# Mutations in a minibinder against bacterial ribosomal protein bS6

The target was the bacterial small ribosomal subunit protein bS6.

Target sequence: MSLYELVFIARQEVSPVRAKELAKKINEFIVKKGGKIKKEEYWGFKNLSYQIKKSRRGHYIFFIFDTTATVIHELKTQIKLTQDIIRHMFIKIKEKEFDKNPSEMMKENQDEDR

Starting binder sequence: SEEEARKLVEEYRRKFDKLAAEAREKGEDLDKVLEKLYLEARKQARDPEALEFARRWAAEMLRRIAEQQ

Folding the sequences together gives this model.
């Protein structure tokens, strides 16, 4: 069992509801395979231009999983077959002490999430 | 702090631009370049805000790799 980060980007044309459903399917896949969801964040349909001059909008979803490399490889295969997910990245990580779920629920306070 | 987070991202933006240009010239995998730099940036993040900025930066670079192909 190891910690992994996943970020994926859903197509701009996908609704927020559909993007969250994609995230739910990934969540369920990990849990069914005996993994644990340490963090799940929907970063919204936002432009991150403060970091990049001409970024495109999309639905960004971020996860931290506690699972096995085998389960991660299986999930990678399923994500590659998902047309609505245009990009994804998995990274094996070590947890930082300040990263232990201090504010995950507070980051959805933008004008469209209520 | 936000200032420290912005400095971190700016440092890695410059590093990625340089290494991506070299990798693109050689036909190398830009995803691997990004993964390596993100792990380095993540290790250097000294507080939750810097870590959040690094995560958001890496996600944005991931989108941009396809746009430059």
């Amino acid at each position: 069992m190891s910690l992994y980060e996943l970020v994926f980007i859903a197509r701009q044309e996908v609704s927020p509801v559909r993007a969250k459903e994609l995230a739910k399917k990934i969540n369920e896949f990990i849990v069914k395979k005996g993994g644990k969801i340490k963090k799940e964040e929907y970063w919204g349909f936002k432009n991150l231009s403060y970091q990049i001059k001409k970024s495109r909008r999309g639905h960004y979803i971020f996860f931290i999983f506690d699972t096995t490399a085998t389960v991660i490889h299986e999930l990678k295969t399923q994500i590659k077959l998902t047309q609505d997910i245009i990009r994804h990245m998995f990274i094996k990580i070590k947890e930082k002490e300040f990263d232990k779920n201090p504010s995950e629920m507070m980051k959805e306070n933008q004008d469209e999430d209520r | 702090s936000e200032e420290e987070a912005r400095k971190l991202v700016e440092e890695y933006r410059r590093k990625f631009d340089k290494l991506a240009a070299e990798a693109r010239e050689k036909g190398e995998d830009l995803d691997k370049v990004l993964e390596k730099l993100y792990l380095e940036a993540r290790k250097q993040a000294r507080d939750p805000e810097a870590l959040e900025f690094a995560r958001r930066w890496a996600a944005e670079m991931l989108r941009r790799i396809a746009e430059q192909q």

All structures and effects on binding described here were computed, and none was measured experimentally.

## Trial 1: Met61Leu

Met61, in helix 3 of the binder, had no persistent contact with the target. Its replacement by leucine was disfavored by the calculation, and the starting design remained the running best. Leucine formed no persistent contact either, so the contacts did not explain the loss.

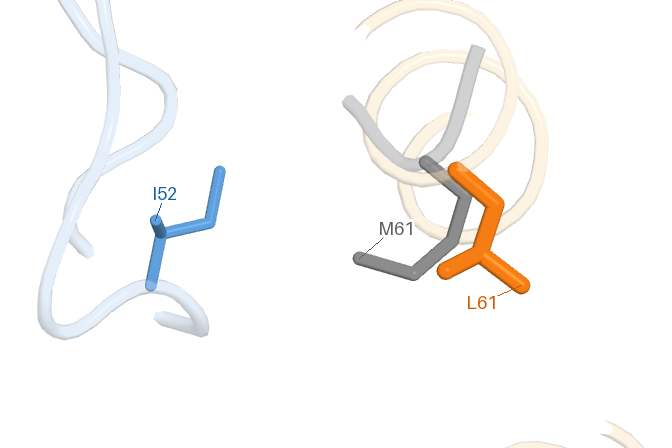
Met61Leu with target Ile52, showing the old side chain in gray, the new one in orange and target residues in blue. These views use one predicted model apiece and draw its polar contacts as dashes; the text counts only contacts that most of the models share.

## Trial 2: Leu62Gly

Glycine replaced Leu62 of helix 3, which rested against target Arg87, His88 and Met89. Predicted binding was much weaker. The glycine only grazed His88 and Met89, the binder shifted, and binder Ala59 lost its contact with target Tyr60. Removing the side chain probably left a gap at the interface, and glycine may also have loosened the helix.

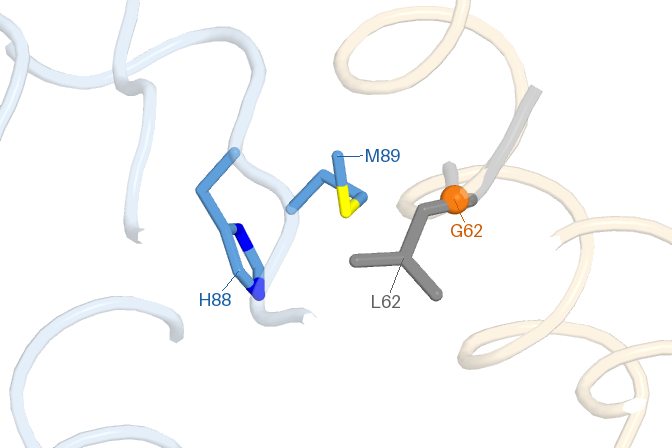
Leu62Gly with target His88 and Met89, the old binder superimposed on the new pose.

## Trial 3: Pro48Leu

Binder Pro48, which lay against target Phe98 from the beginning of helix 3, was changed to leucine. The mutation was predicted to be tolerated, without benefit, and was not kept. Leucine contacted target Pro102 and Met105 instead, suggesting an exchange of one nonpolar contact for others of similar value.

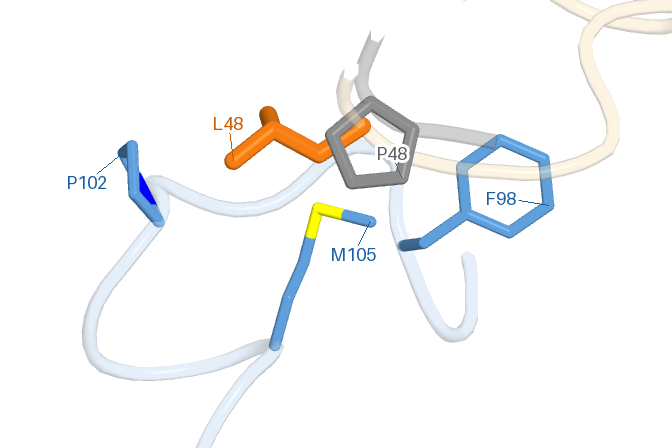
Pro48Leu with target Phe98, Pro102 and Met105.

## Trial 4: Arg42Asp

Aspartate was substituted for Arg42 in helix 2. The arginine formed a salt bridge with target Glu5, touched Ile93 and hydrogen-bonded to the backbone of Lys94, while its own backbone bonded to target Lys96. The mutation was predicted to be severely damaging. The variant could not be placed reliably on the target, leaving its contacts unknown. A short, negatively charged side chain would be expected to lose the salt bridge and could repel Glu5.

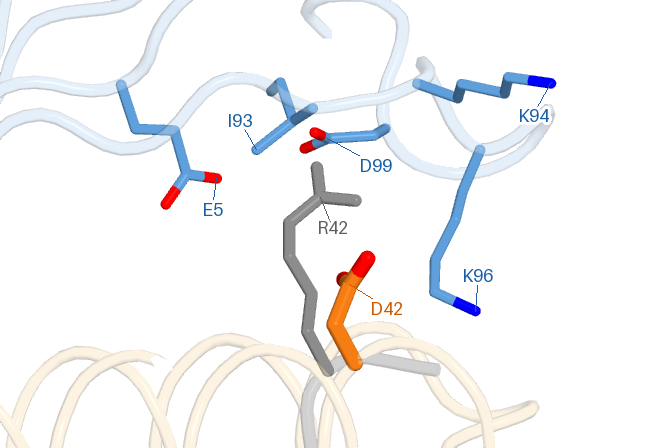
Arg42Asp, superimposed on the earlier design's pose, with target Glu5, Ile93, Lys94, Lys96 and Asp99.

## Trial 5: Arg55Gln

Arg55 of helix 3 also formed a salt bridge with target Glu5, and it lay against target Phe62, near the positive charge of Lys39. Changing it to glutamine was expected to hurt binding. Glutamine hydrogen-bonded to Glu5 and contacted target Trp43 and Phe62, and the binder moved on the target. The neutral hydrogen bond apparently could not replace the charge pair, even with the potential repulsion from Lys39 removed.

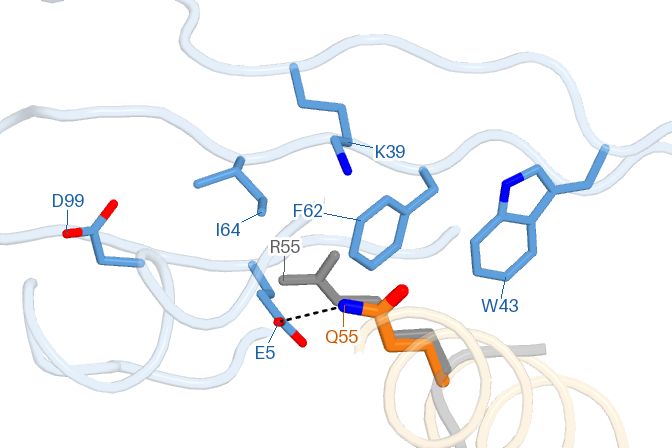
Arg55Gln with target residues including Glu5, Lys39, Trp43 and Phe62.

## Trial 6: Arg55Tyr

The same arginine, which engaged target Glu5 and Phe62, was replaced by tyrosine. The calculation strongly disfavored this variant. No dependable model of the complex emerged, so new contacts could not be assigned. Loss of the charge that complemented Glu5 was a plausible cause, perhaps compounded by the poor fit of a rigid ring.

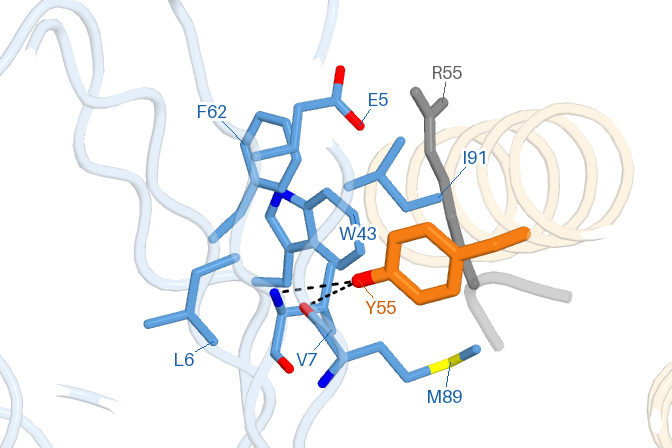
Arg55Tyr with target residues including Glu5, Trp43, Phe62 and Met89.

## Trial 7: Arg63Gly

Glycine replaced Arg63 in helix 3. The arginine touched target Ile9, Arg56 and Tyr60 and hydrogen-bonded to the target backbone at Arg56 and Arg57. Predicted binding was stronger, and this variant became the running best.

Glycine made only glancing contact with target Ile9, Leu48 and Tyr60, and the binder's own Arg56 came near the like charge of target Lys46. These contacts did not account for the gain. One possibility is that fitting a bulky cation beside target Arg56 had cost more than its hydrogen bonds returned.

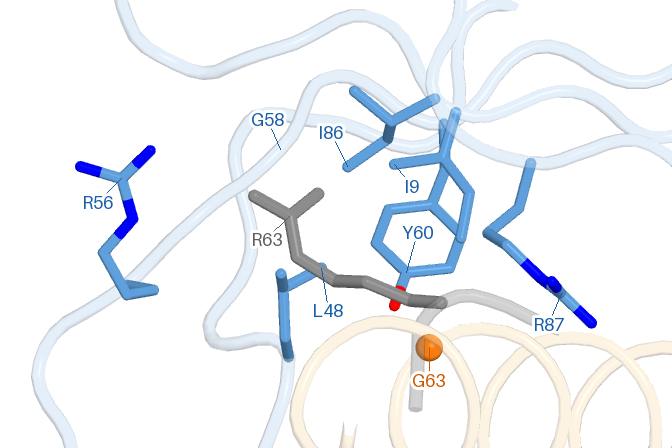
Arg63Gly with target residues including Ile9, Leu48, Arg56 and Tyr60.

## Trial 8: Glu67Ala

In the design carrying Arg63Gly, Glu67 near the end of helix 3 lay against target Ser49, Lys54 and Arg56. Its mutation to alanine was predicted to be advantageous, and the double mutant became the running best. Alanine settled against target Leu48. Its methyl group probably suited that nonpolar neighbor and avoided the cost of partly burying a carboxylate, and alanine's preference for helices may have contributed.

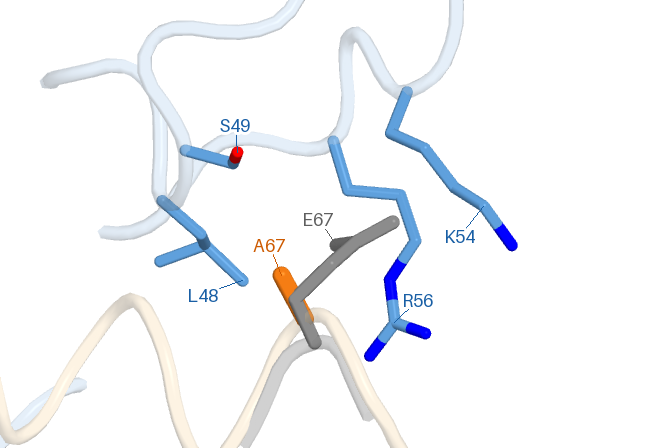
Glu67Ala with target Leu48, Ser49, Lys54 and Arg56.

## Trial 9: Asp31Leu

Asp31 of helix 2, which formed a salt bridge with target Arg87, was changed to leucine. Predicted binding was essentially unchanged, and the running best kept its aspartate. Leucine contacted target Met89, so new nonpolar packing may have offset the lost charge pair.

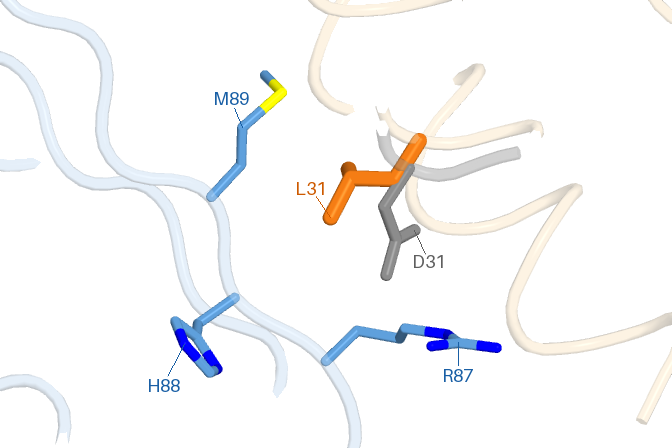
Asp31Leu with target Arg87, His88 and Met89.

## Trial 10: Ala59Gly

Glycine was introduced in place of Ala59, a helix 3 residue that sat against target Trp43 and Tyr60. The mutation was disfavored by the calculation. Glycine only brushed these rings and target Val7 and Ile9. Contacts gained elsewhere, including one between binder Arg64 and target Tyr50, did not compensate. The alanine methyl group probably filled a small space beside the aromatic residues while stabilizing the helix.

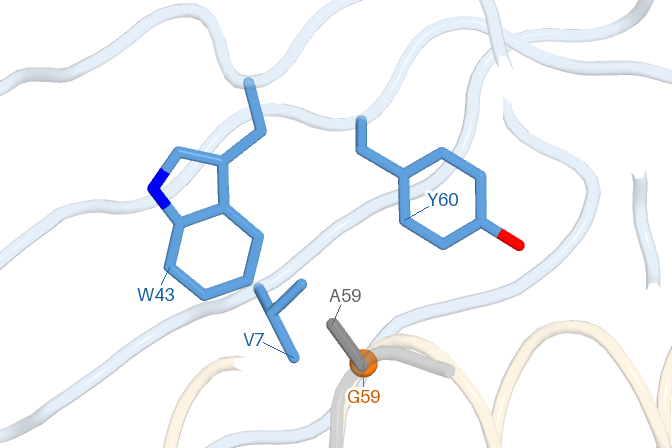
Ala59Gly with target Val7, Trp43 and Tyr60.

## Trial 11: Leu34Val

Leu34 in helix 2, a contact for target Met89, was mutated to valine. Predicted binding was weaker than for the running best. Valine still reached Met89, but binder Leu62 lost its contacts with target Ile9, Arg87 and His88. The longer leucine may therefore have helped to position the neighboring helix as well as touching the target.

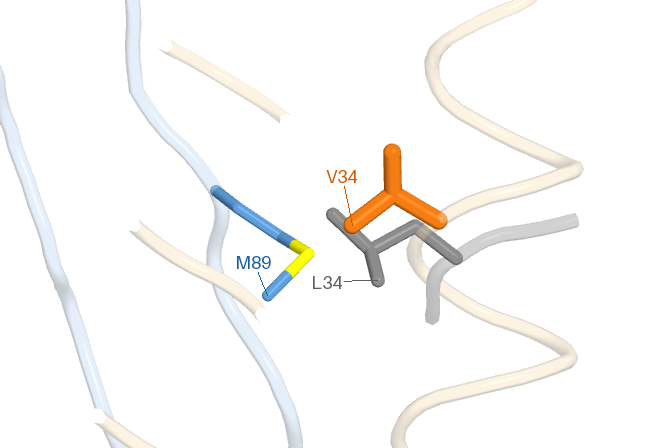
Leu34Val with target Met89.

## Trial 12: Pro48Leu

Leucine again replaced binder Pro48, which in the double mutant only skimmed target Asn101. The calculation again showed no clear preference, and proline was retained. Leucine lay against target Phe98, while binder Arg42 gained a salt bridge to target Asp99 and the binder backbone bonded to target Lys96. Added contacts with this C-terminal stretch of the target appeared to be worth little.

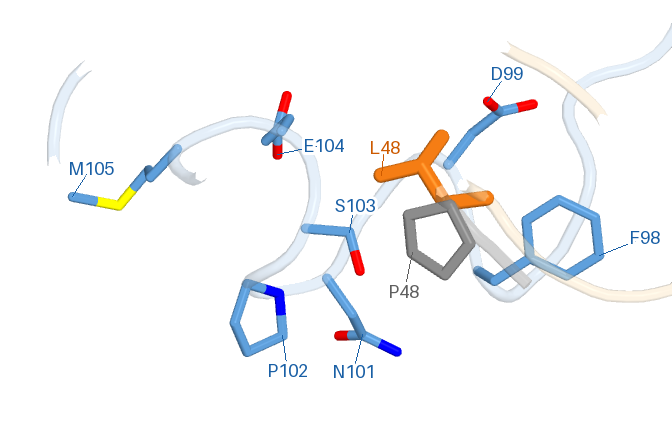
Pro48Leu with target residues including Phe98, Asp99 and Asn101.

## Trial 13: Tyr38Gln

Glutamine replaced Tyr38 of helix 2, which hydrogen-bonded to target Glu5 and lay across Glu5, Met89 and Ile91. The mutation was predicted to be highly damaging. Glutamine retained only the Ile91 contact, the binder changed position, and binder Glu35 separated from Met89 and Ile91. Tyrosine probably suited this site because its ring covered nonpolar surface while its hydroxyl reached the carboxylate, although the trial did not separate these roles.

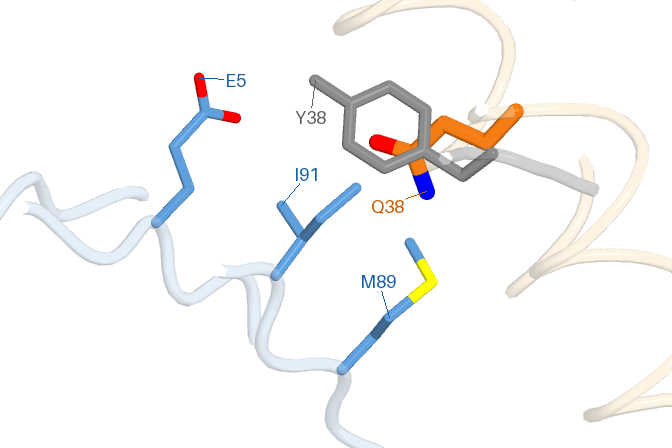
Tyr38Gln with target Glu5, Met89 and Ile91.

## Trial 14: Arg42Phe

In the running best, binder Arg42 formed salt bridges with target Glu5 and Glu97 and touched Ile93. With phenylalanine in its place, predicted binding was far weaker. The ring contacted Ile93 and Glu97, but both salt bridges disappeared, as did the contact between binder Ala67 and target Leu48. Together with Arg42Asp, this suggested that the site needed positive charge and that bulk alone was insufficient.

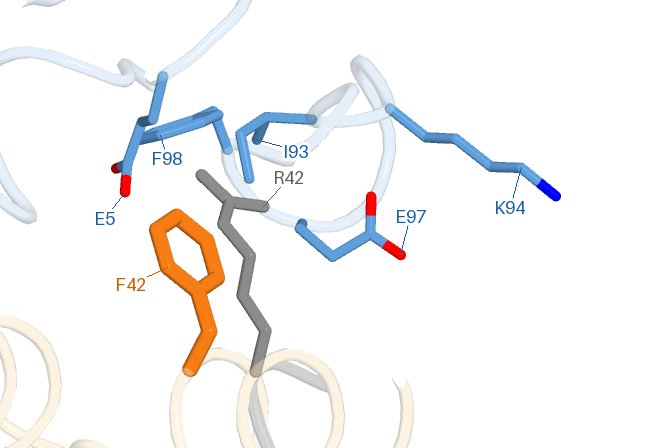
Arg42Phe with target residues including Glu5, Ile93 and Glu97.

## Trial 15: Leu62Gln

Binder Leu62, now touching target Ile9, Arg87, His88 and Met89, was changed to glutamine. The mutation was predicted to be tolerated but was not carried forward. Glutamine preserved the Met89 contact and made a backbone hydrogen bond to Arg87, and new contacts appeared elsewhere with target Lys96 and Gln51. Given the earlier loss with glycine, side-chain size may have mattered more here than strict hydrophobicity.

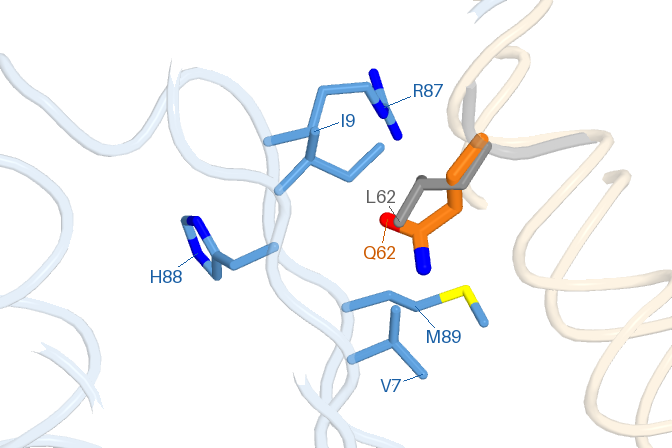
Leu62Gln with target Val7, Ile9, Arg87, His88 and Met89.

## Trial 16: Asp31Glu

Binder Asp31, the salt-bridge partner of target Arg87, was lengthened to glutamate. The change was expected neither to help nor to hurt, and the running best stood. Glutamate formed the same salt bridge, suggesting that the flexible arginine could accommodate either length. As in trial 12, additional bonds to target Lys96 and Asp99 brought no evident benefit.

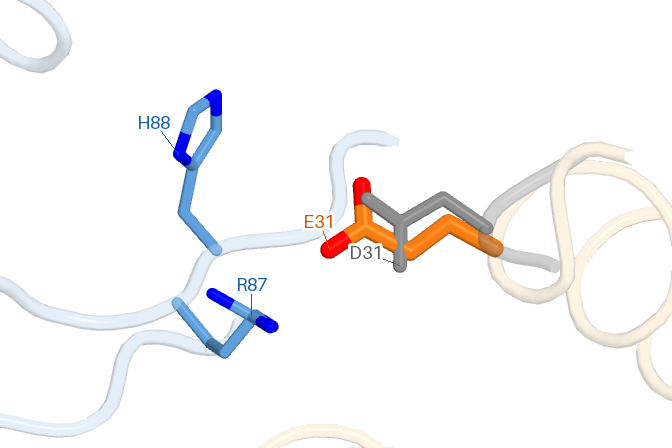
Asp31Glu with target Arg87 and His88.

## Trial 17: Ala45Thr

Threonine replaced Ala45, which sat in the loop between helices 2 and 3 and had no lasting target contact in the running best. The calculation disfavored the mutation. Threonine likewise did not engage the target, although binder Glu60 and Met61 gained contacts with target Tyr50. The contacts offered no explanation, but a β-branched residue may have fitted the loop poorly.

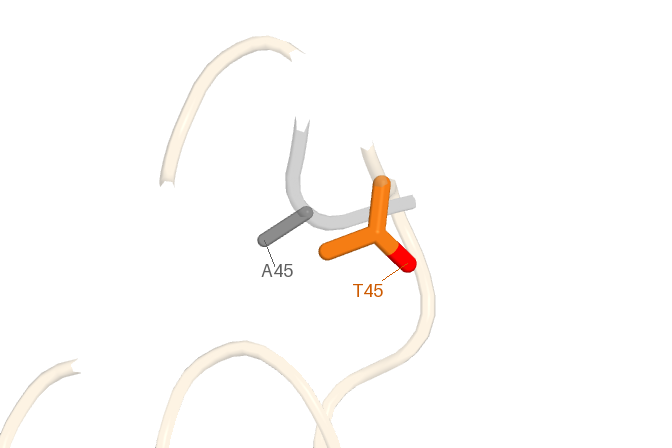
Ala45Thr, with no target residue near enough to be drawn.

## Trial 18: Arg55Met

Binder Arg55, still paired with target Glu5 and lying against Phe62, was mutated to methionine. This was expected to hurt binding greatly. Methionine contacted target Trp43 and Phe62 but offered no polar partner to Glu5. Glutamine, which kept a hydrogen bond, had been less damaging, although it was tested in the starting design. All three replacements pointed to the interaction with Glu5 as the likely requirement.

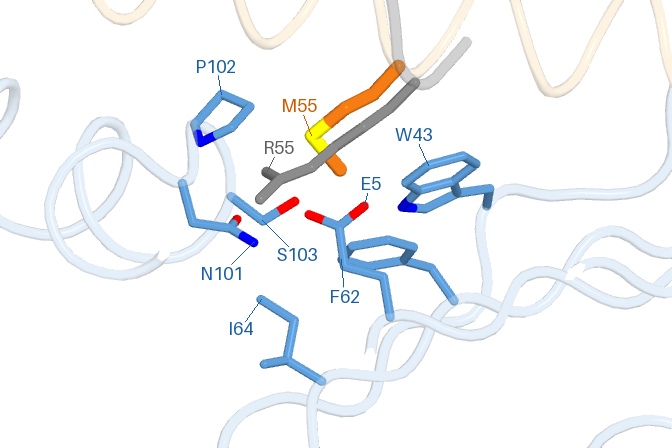
Arg55Met with target residues including Glu5, Trp43 and Phe62.

## The final design and the preferences of bS6

The best design overall carried Arg63Gly and Glu67Ala. Its predicted binding was much stronger than that of the starting design, and its interface was modelled with confidence.

Final binder sequence: SEEEARKLVEEYRRKFDKLAAEAREKGEDLDKVLEKLYLEARKQARDPEALEFARRWAAEMLGRIAAQQ

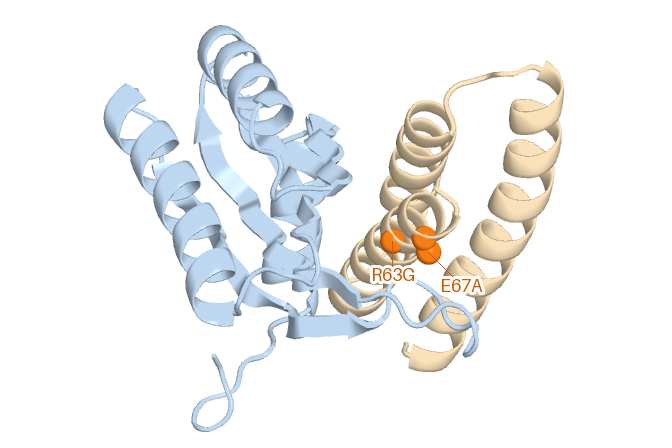
The final complex, with the target in pale blue, the binder in pale orange and the side chains changed from the start as orange spheres.

The predictions favored a binder that surrounded target Glu5 with complementary groups: arginines at binder positions 42 and 55, and a tyrosine at 38 that also covered target Met89 and Ile91. Nearby packing was best served by leucine over valine at binder position 34 and by alanine over glycine at 59, facing target Trp43 and Tyr60. Position 62 accepted either leucine or glutamine. Toward the end of helix 3, near target Leu48 and Arg56, the calculation preferred small, uncharged residues, namely glycine at 63 and alanine at 67. Binder positions 31 and 48 tolerated the alternatives tested.

The predictions argued against trading the partners of Glu5 for nonpolar contacts, placing glycine at 59 or 62, or keeping the long charged side chains at 63 and 67. They also disfavored threonine at 45 and leucine at 61, so binder residues without a persistent target contact could not be assumed free to change.